Variants of a nanobody designed against a Bacillota carbohydrate-binding protein

Target, a carbohydrate-binding protein from Bacillota (possibly a single domain): MYLVIQLEDAINQAFVFLTEKEYHLPIPFDEKRTSYSPKAFNGELHLLTARLATTEETAAYKNLAKNEYDHHGNTSLFPHASANVETRGEAVFAARNAINGNTVTYSHGGWPFESWGINQRDDAEFKVHFGRLVEIDKIVLYLRADFPHDNYWTNVTFTFSDDSKQTVELLKTGQAQSILLEPKKVEWITLGQMIKSDDSSPFPALTQFEVYGCEALDR

Starting nanobody (VHH), numbered sequentially along the chain: EVQLVESGGGVVQPGRSLRLSCAASGFTISDYTMHWVRQAPGKGLEWIGNIFSDGETNYNPSLKSLVTISRDDSTNTLYLQMNSLRAEDTAIYYCARAEYSEYGFDYWGKGTLVTVSS

Modelled complex:
């Protein structure tokens, strides 16, 4: 079921794929709020909206990896991001941060500053599950590239749900880096086998992971 | 007012050891992740290591065998122990407070100069 939802006034509308009858978004408190806009989940009056996506919205070429309402307990609202590690389990380094649509960061930790952090692990892996078969032709990465996240990945490997792999070289930049693909149908992508640079700090981080394409509908 | 003041720098012979101090005021250092950073003449910032609020430490892999970070909560003071000093360790050494465990260096000291020279 393709939906357009808005569950918080300070967060954008999201195009999402729901596989169950309902979705539950826990309200973040305390430390869990630190990865959201300071205006999010505040105040007494909220408008919640949900509708079926139009045929045009569903068919559109778009970032298929964006879900502003993802969280760790999400099993039904796709895309969903997960990882084998998040820096010290802190919300500001959670996997969902890399698919929330925020491509801009501050260097001083004022929001927006959230990213996926790897807790210095060499075996860190990040996964986006689309919840259905999609046809993709482009990945766009945004890295941290500012001290102390000036260590970055010089090389990363994408593993696709069809068992194919692609290793790419990355640049030290916080700007968009586009990786063109031959069109392929996938249900998920894993980012892994990441090679750290020789910069002194051991804190590479992923700001955004975007995946562009269309639904793999009857064509 | 949050302040960080480094001390213990000076001229030291190669092969010797040196301990730097960072006196913190205006906050409790055990509530934050604290970092040591250095800048050699004409070079960029180099991260040395950190200590988390729970006391766990992490180090730049190239320095790991040469440095130890510790903290004395009763005096609100951060320490950097450096051993087997080399000419390439000549730098200004800074302590910094992180707002988040690995990110958001919001306060820095003015630094203390270490010169390793025969």
């Amino acid at each position: 079921m393709y939906l357009v939802i808005q569950l918080e006034d300070a967060i954008n509308q999201a195009f999402v794929f729901l596989t169950e009858k309902e979705y539950h978004l826990p309200i973040p408190f305390d430390e869990k709020r630190t990865s959201y806009s300071p205006k999010a989940f505040n105040g007494e009056l909220h408008l919640l909206t949900a509708r079926l996506a139009t045929t045009e919205e569903t068919a559109a070429y778009k970032n298929l990896a964006k879900n502003e309402y993802d969280h760790h307990g999400n099993t039904s609202l796709f895309p969903h991001a997960s990882a084998n590690v998040e820096t010290r389990g802190e919300a500001v380094f959670a996997a969902r941060n890399a698919i929330n649509g925020n491509t801009v960061t501050y260097s001083h930790g004022g929001w927006p500053f959230e990213s996926w952090g790897i807790n210095q692990r060499d075996d860190a892996e990040f996964k986006v599950h689309f919840g259905r078969l999609v046809e993709i032709d482009k990945i766009v990465l945004y890295l941290r590239a500012d001290f102390p996240h000036d260590n970055y990945w010089t090389n990363v490997t994408f593993t696709f749900s069809d068992d194919s792999k692609q290793t790419v070289e990355l640049l030290k930049t916080g700007q968009a880096q586009s990786i063109l693909l031959e069109p392929k149908k996938v249900e998920w992508i894993t980012l892994g086998q990441m090679i750290k640079s020789d910069d002194s700090s051991p804190f590479p981080a992923l700001t955004q992971f975007e995946v562009y394409g269309c639904e793999a509908l009857d064509r | 007012e949050v302040q960080l003041v480094e001390s213990g720098g000076g001229v030291v012979q190669p092969g010797r050891s040196l301990r730097l101090s960072c006196a913190a005021s205006g906050f409790t250092i055990s509530d934050y992740t604290m970092h040591w950073v250095r800048q050699a003449p004409g070079k960029g910032l180099e991260w040395i290591g950190n200590i988390f609020s729970d006391g766990e430490t992490n180090y730049n892999p190239s320095l790991k065998s040469l440095v130890t970070i510790s903290r004395d909560d009763s005096t609100n003071t951060l320490y950097l122990q450096m051993n087997s000093l080399r000419a390439e360790d000549t730098a200004i050494y800074y302590c910094a407070r992180a707002e988040y465990s690995e990110y958001g260096f919001d306060y820095w000291g003015k630094g203390t100069l270490v010169t390793v020279s025969s």

All structures and outcomes described here were predicted by computation, and no binding was measured.

1. E102D, in the binder's CDR3, ranked worse than the starting design. E102 had hydrogen-bonded to target T87 and lain against T87, F93 and F203, whereas the aspartate design could not be placed confidently. Aspartate keeps the charge but is one methylene shorter, so reach probably mattered.

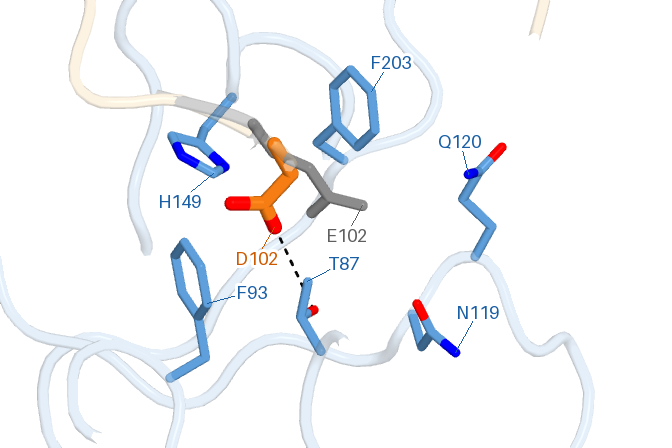
E102D near target T87, F93 and F203, with the old side chain gray, the new one orange and target residues blue. Dashes in these pictures mark polar contacts in a single prediction; the text goes by what most predictions agree on, which may be fewer bonds.

2. G104Q, also in CDR3, had a negative predicted effect relative to the start. The glycine had only grazed target H108 and G109, and glutamine gave no reliable complex. There may have been too little room for a long, polar side chain.

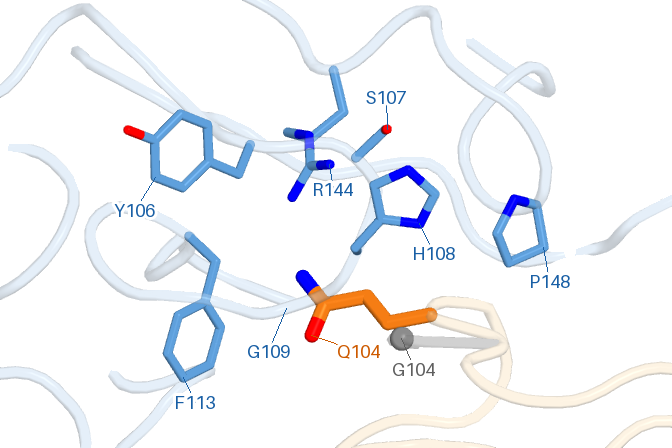
G104Q laid onto the earlier pose, near target H108, G109 and F113.

3. With E102Y, the design ranked worse than the start. Its position on the target was uncertain. Although tyrosine can hydrogen-bond, its rigid, uncharged ring probably could not reproduce the fit of glutamate among target T87, F93 and F203.

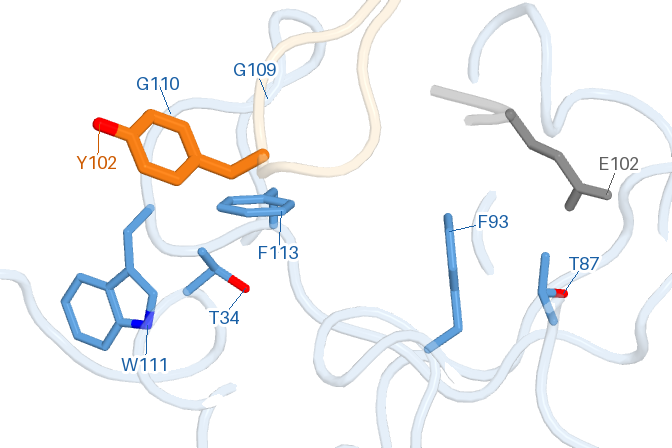
E102Y superimposed on the earlier pose, with target T87, F93 and F113.

4. The combined predicted effect of N58Y in CDR2 and E102A was negative. The original residues had hydrogen-bonded to target Q120 and T87, respectively, and the new design had no dependable binding mode. Neither change could be blamed separately, and the start remained the current lead.

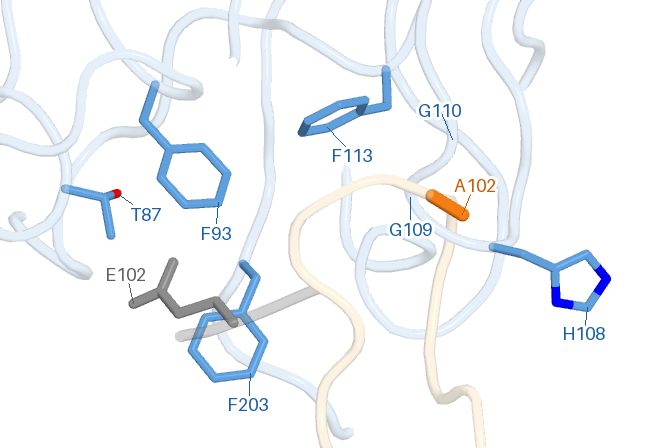
E102A overlaid on the earlier pose, beside target T87, F93 and F203.

5. E99Y and Y103G, both in CDR3, together ranked far better than the start. E99 had made no consistent contact, and Y99 only brushed target G109. Y103 had rested against target F93, F113, R144, P148 and H149 and hydrogen-bonded to R144, whereas G103 merely skimmed F113, P148 and H149. These sparser contacts did not explain the gain. Glycine may have let the loop settle more comfortably, but the contributions were not separated. Both changes were carried into the current lead.

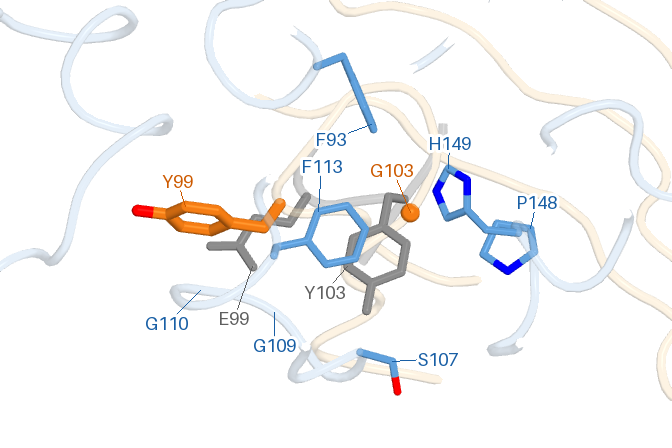
E99Y and Y103G, with target G109, F113, P148 and H149.

6. On this new background, E102Y ranked far worse than the current lead. E102 had kept its contacts with target T87, F93 and F203 and added a backbone hydrogen bond with H149. Tyrosine again left the complex uncertain, suggesting that removing the neighbouring binder ring at 103 had not made one acceptable here.

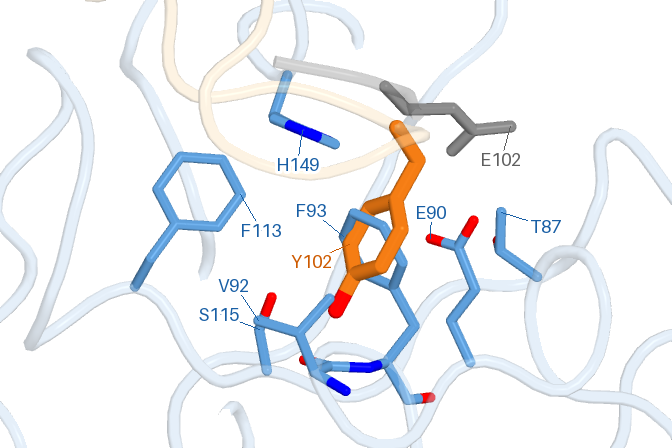
E102Y placed on the earlier pose, near target T87, F93 and H149.

7. For Y99D, the predicted effect was strongly negative. The tyrosine had touched target G109 only lightly, yet the aspartate design could not be positioned reliably. Since the start also had an acidic residue here, negative charge may have been unfavourable, or the ring may have supported the shape of CDR3.

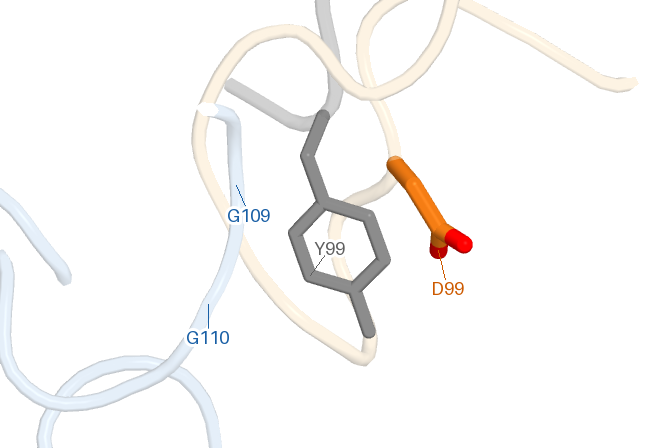
Y99D beside target G109 and G110.

8. Pairing S101G with E102D in CDR3 gave a design that ranked far worse. S101 had hydrogen-bonded to target E90, and E102 to T87; with both shortened, no convincing complex emerged. E102D had been unfavourable alone in design 1, so the cost of glycine remained unknown.

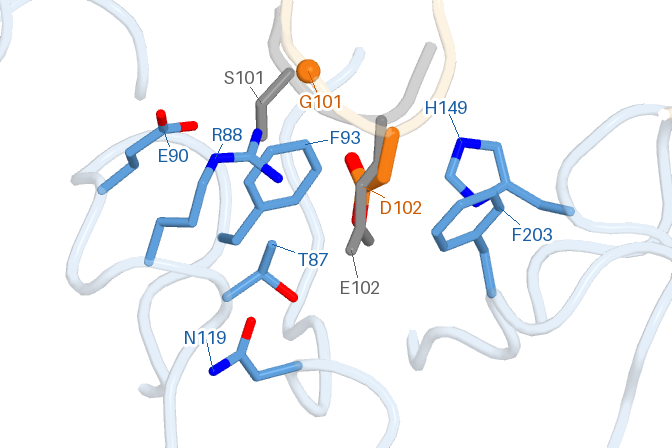
S101G and E102D, with target T87, E90, F93 and F203.

9. G104P ranked better than the current lead. Glycine had made only glancing contact with target S107, H108, G109 and F113, while proline sat against S107, G109 and F113. Its compact ring plausibly filled a shallow space and stiffened the loop in a way that glutamine, tried on the starting background, could not. The change was kept.

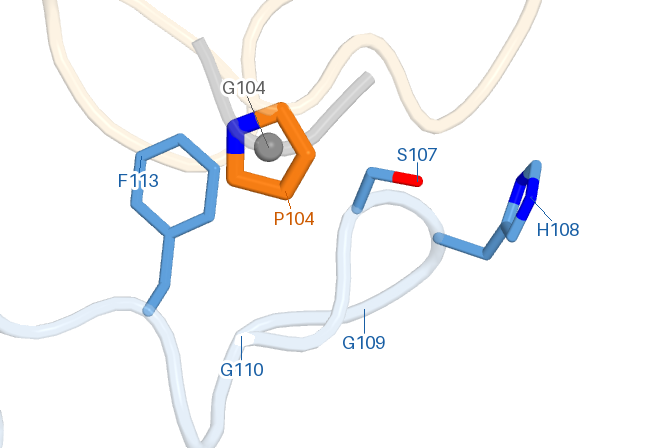
G104P next to target S107, G109 and F113.

10. The predicted effect of F52Y, in CDR2, was positive. Tyrosine preserved the ring's contact with target R88 and added a hydrogen bond to Q120, against which binder N58 now also packed. The hydroxyl appeared to supply a polar partner without sacrificing the aromatic face. This design became the current lead.

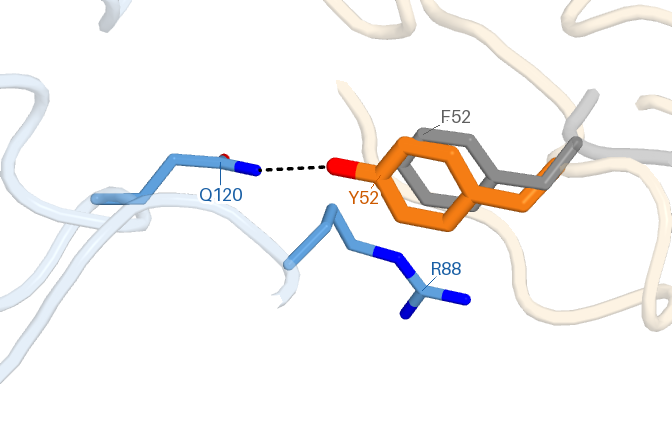
F52Y with target R88 and Q120.

11. Y52E ranked far worse. Glutamate stayed against target R88 and formed a salt bridge with it, but the hydrogen bond from this position to Q120 disappeared. Binder E56 lost its own bridge to R88, while binder Y99 lost its packing and Y100 its hydrogen bond with target G110. The added acid probably competed for an arginine already served by binder D54 and E56.

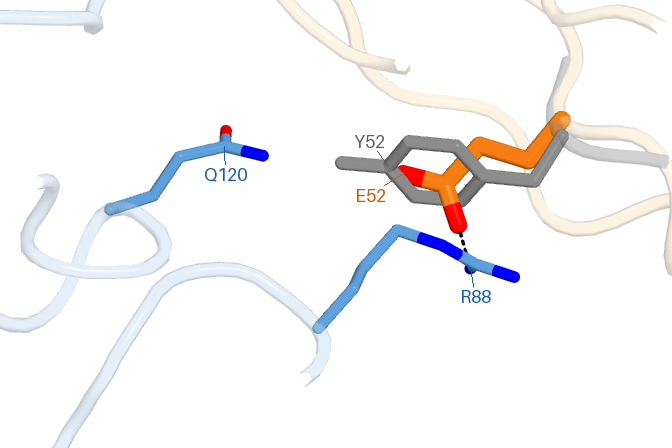
Y52E with target R88 and Q120.

12. Y100P, in CDR3, had a large negative predicted effect. Tyrosine had spanned target T34, V92, F93, G110 and F113 and hydrogen-bonded to the G110 backbone; proline reached only V92 and F93. Packing of binder N58 against target Q120, and of binder Y99 against G110, was also lost. Proline was presumably too small to cover this patch and may have distorted the loop.

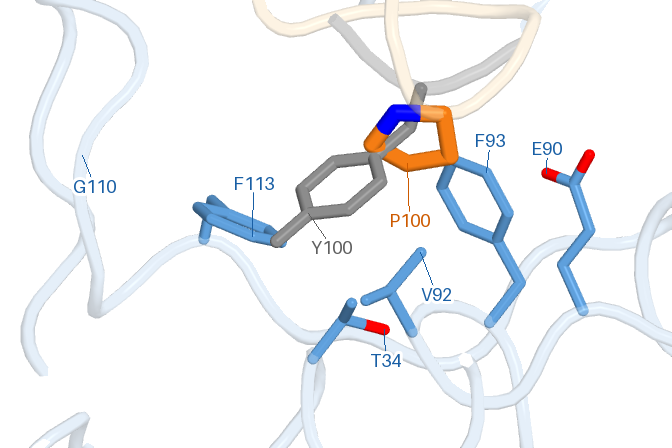
Y100P among target T34, V92, F93, G110 and F113.

13. The S101H design ranked far worse than the current lead. Serine had held target E90 through both side-chain and backbone hydrogen bonds. Histidine lacked the backbone bond, though it kept the other and pressed against E90 and F93. Binder Y99 gained packing with target G109 and F113, but binder Y52 lost its bond to Q120, and Y100 its bond and packing with G110. The larger side chain seemed to shift the surrounding interface.

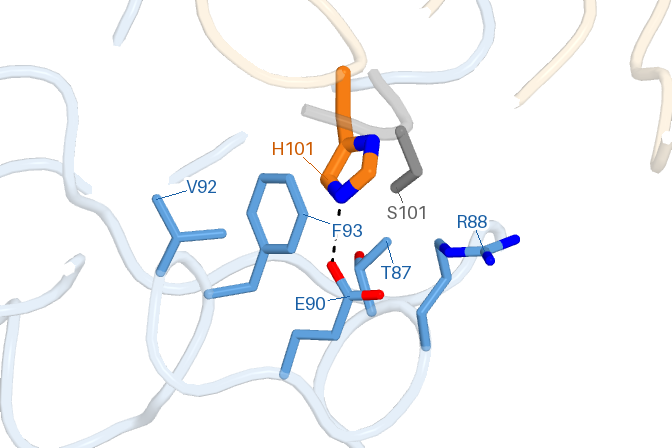
S101H near target R88, E90 and F93.

14. With S101Q, the predicted effect was strongly negative. Glutamine also hydrogen-bonded to target E90 and lay against E90 and F93, without the backbone bond. Binder Y99 gained contact with target F113, but target Q120 lost its bond to Y52 and its packing with N58, and binder Y100 left target F93. Extra bulk at 101 again appeared to cost contacts elsewhere.

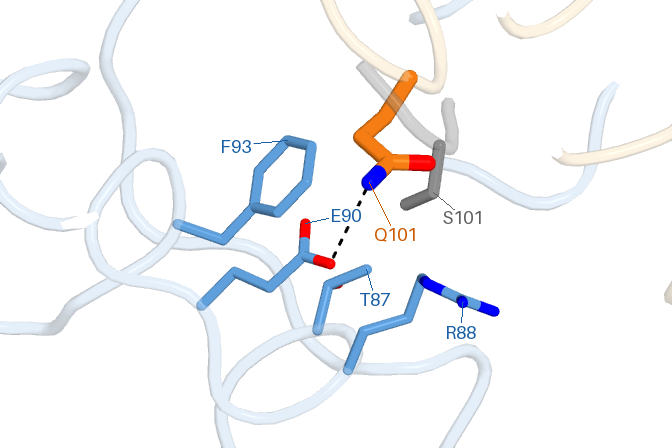
S101Q near target T87, E90 and F93.

15. E102F ranked far worse, and no trustworthy arrangement of the complex was obtained. Phenylalanine might seem suited to target F93 and F203, but its side chain cannot hydrogen-bond to T87. Together with the aspartate and tyrosine designs, this suggested a need for both the length and the carboxylate of glutamate.

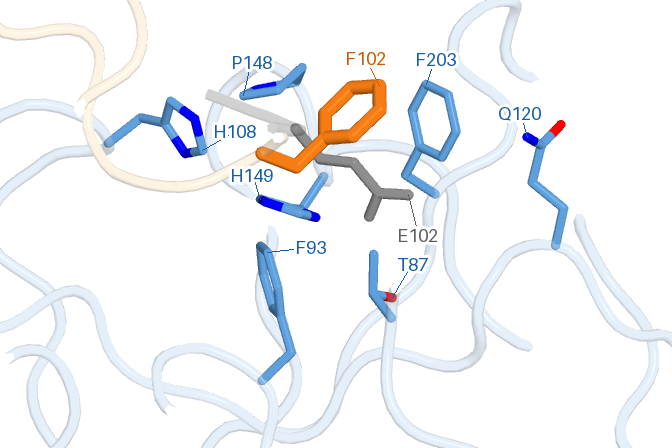
E102F among target T87, F93, H149 and F203.

16. H35M in CDR1, combined with S101N, had a strongly negative predicted effect. H35 had rested on target F203 and S101 had bonded to target E90, but the new complex was too uncertain for contacts to be assigned. The result was consistent with a size limit at 101, although methionine could also have contributed.

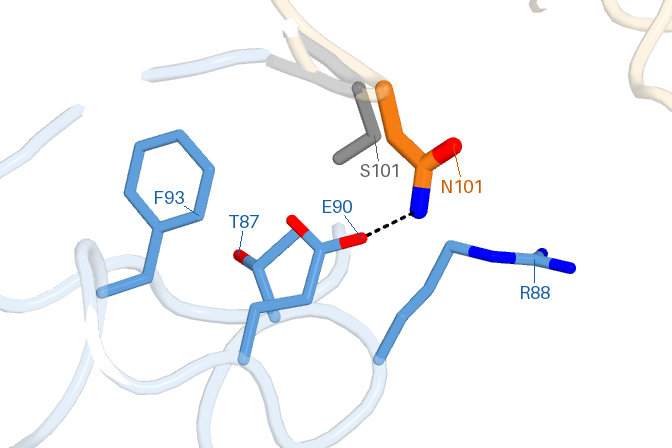
S101N beside target R88, E90 and F93.

17. S101Y and P104A together ranked far worse than the current lead, with no reliable placement on the target. Tyrosine may have crowded target E90, and alanine offered less surface and rigidity than proline beside target S107, G109 and F113. Their separate effects were not resolved.

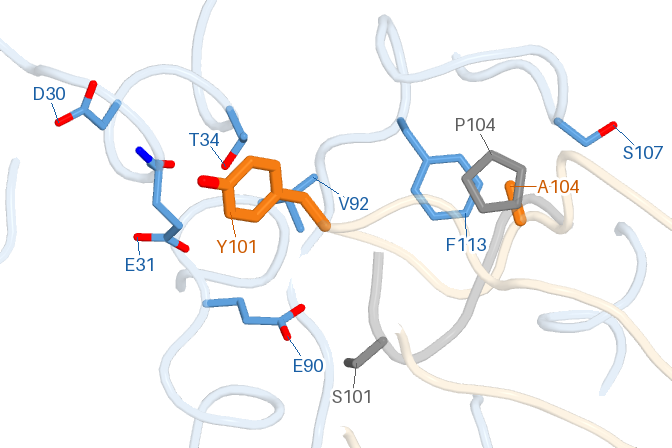
S101Y and P104A laid onto the earlier pose, with target E90, S107 and F113.

Design 10 was the best overall. It carried F52Y, E99Y, Y103G and G104P, ranked far better than the start and had a confidently predicted interface.

Final sequence: EVQLVESGGGVVQPGRSLRLSCAASGFTISDYTMHWVRQAPGKGLEWIGNIYSDGETNYNPSLKSLVTISRDDSTNTLYLQMNSLRAEDTAIYYCARAYYSEGPFDYWGKGTLVTVSS

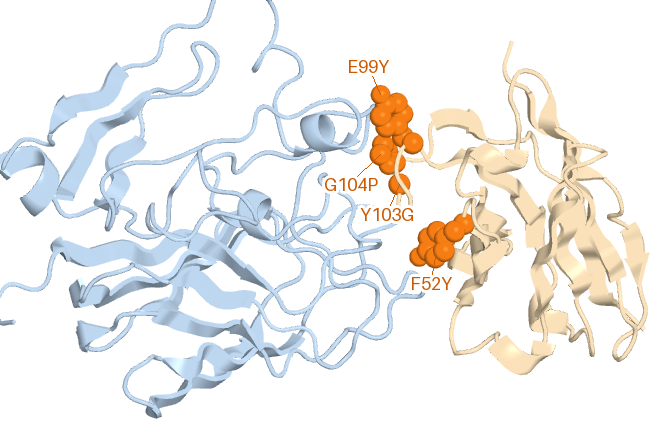
The whole final complex, with the target pale blue, the binder pale orange and the side chains that differ from the start as orange spheres.

The predictions favoured a CDR3 with tyrosine at 100 to cover target V92, F93 and F113 and bond to G110, a small serine at 101 to bond to E90, and glutamate at 102 to reach T87. Proline suited 104, and tyrosine at 99 with glycine at 103 was favoured as a pair. In CDR2, tyrosine at 52 engaged target R88 and Q120, while binder D54 and E56 formed salt bridges with R88 and binder N58 bonded to Q120. The binder's hydrophobic framework residues V37, L45 and W47, along with F105 in CDR3, surrounded target F147, with W47 extending over target S200 to F203, although these positions were never varied. The predictions argued against acidic residues at binder positions 52 and 99, proline at 100, larger side chains at 101, shorter or aromatic ones at 102 and, on the starting background, glutamine at 104.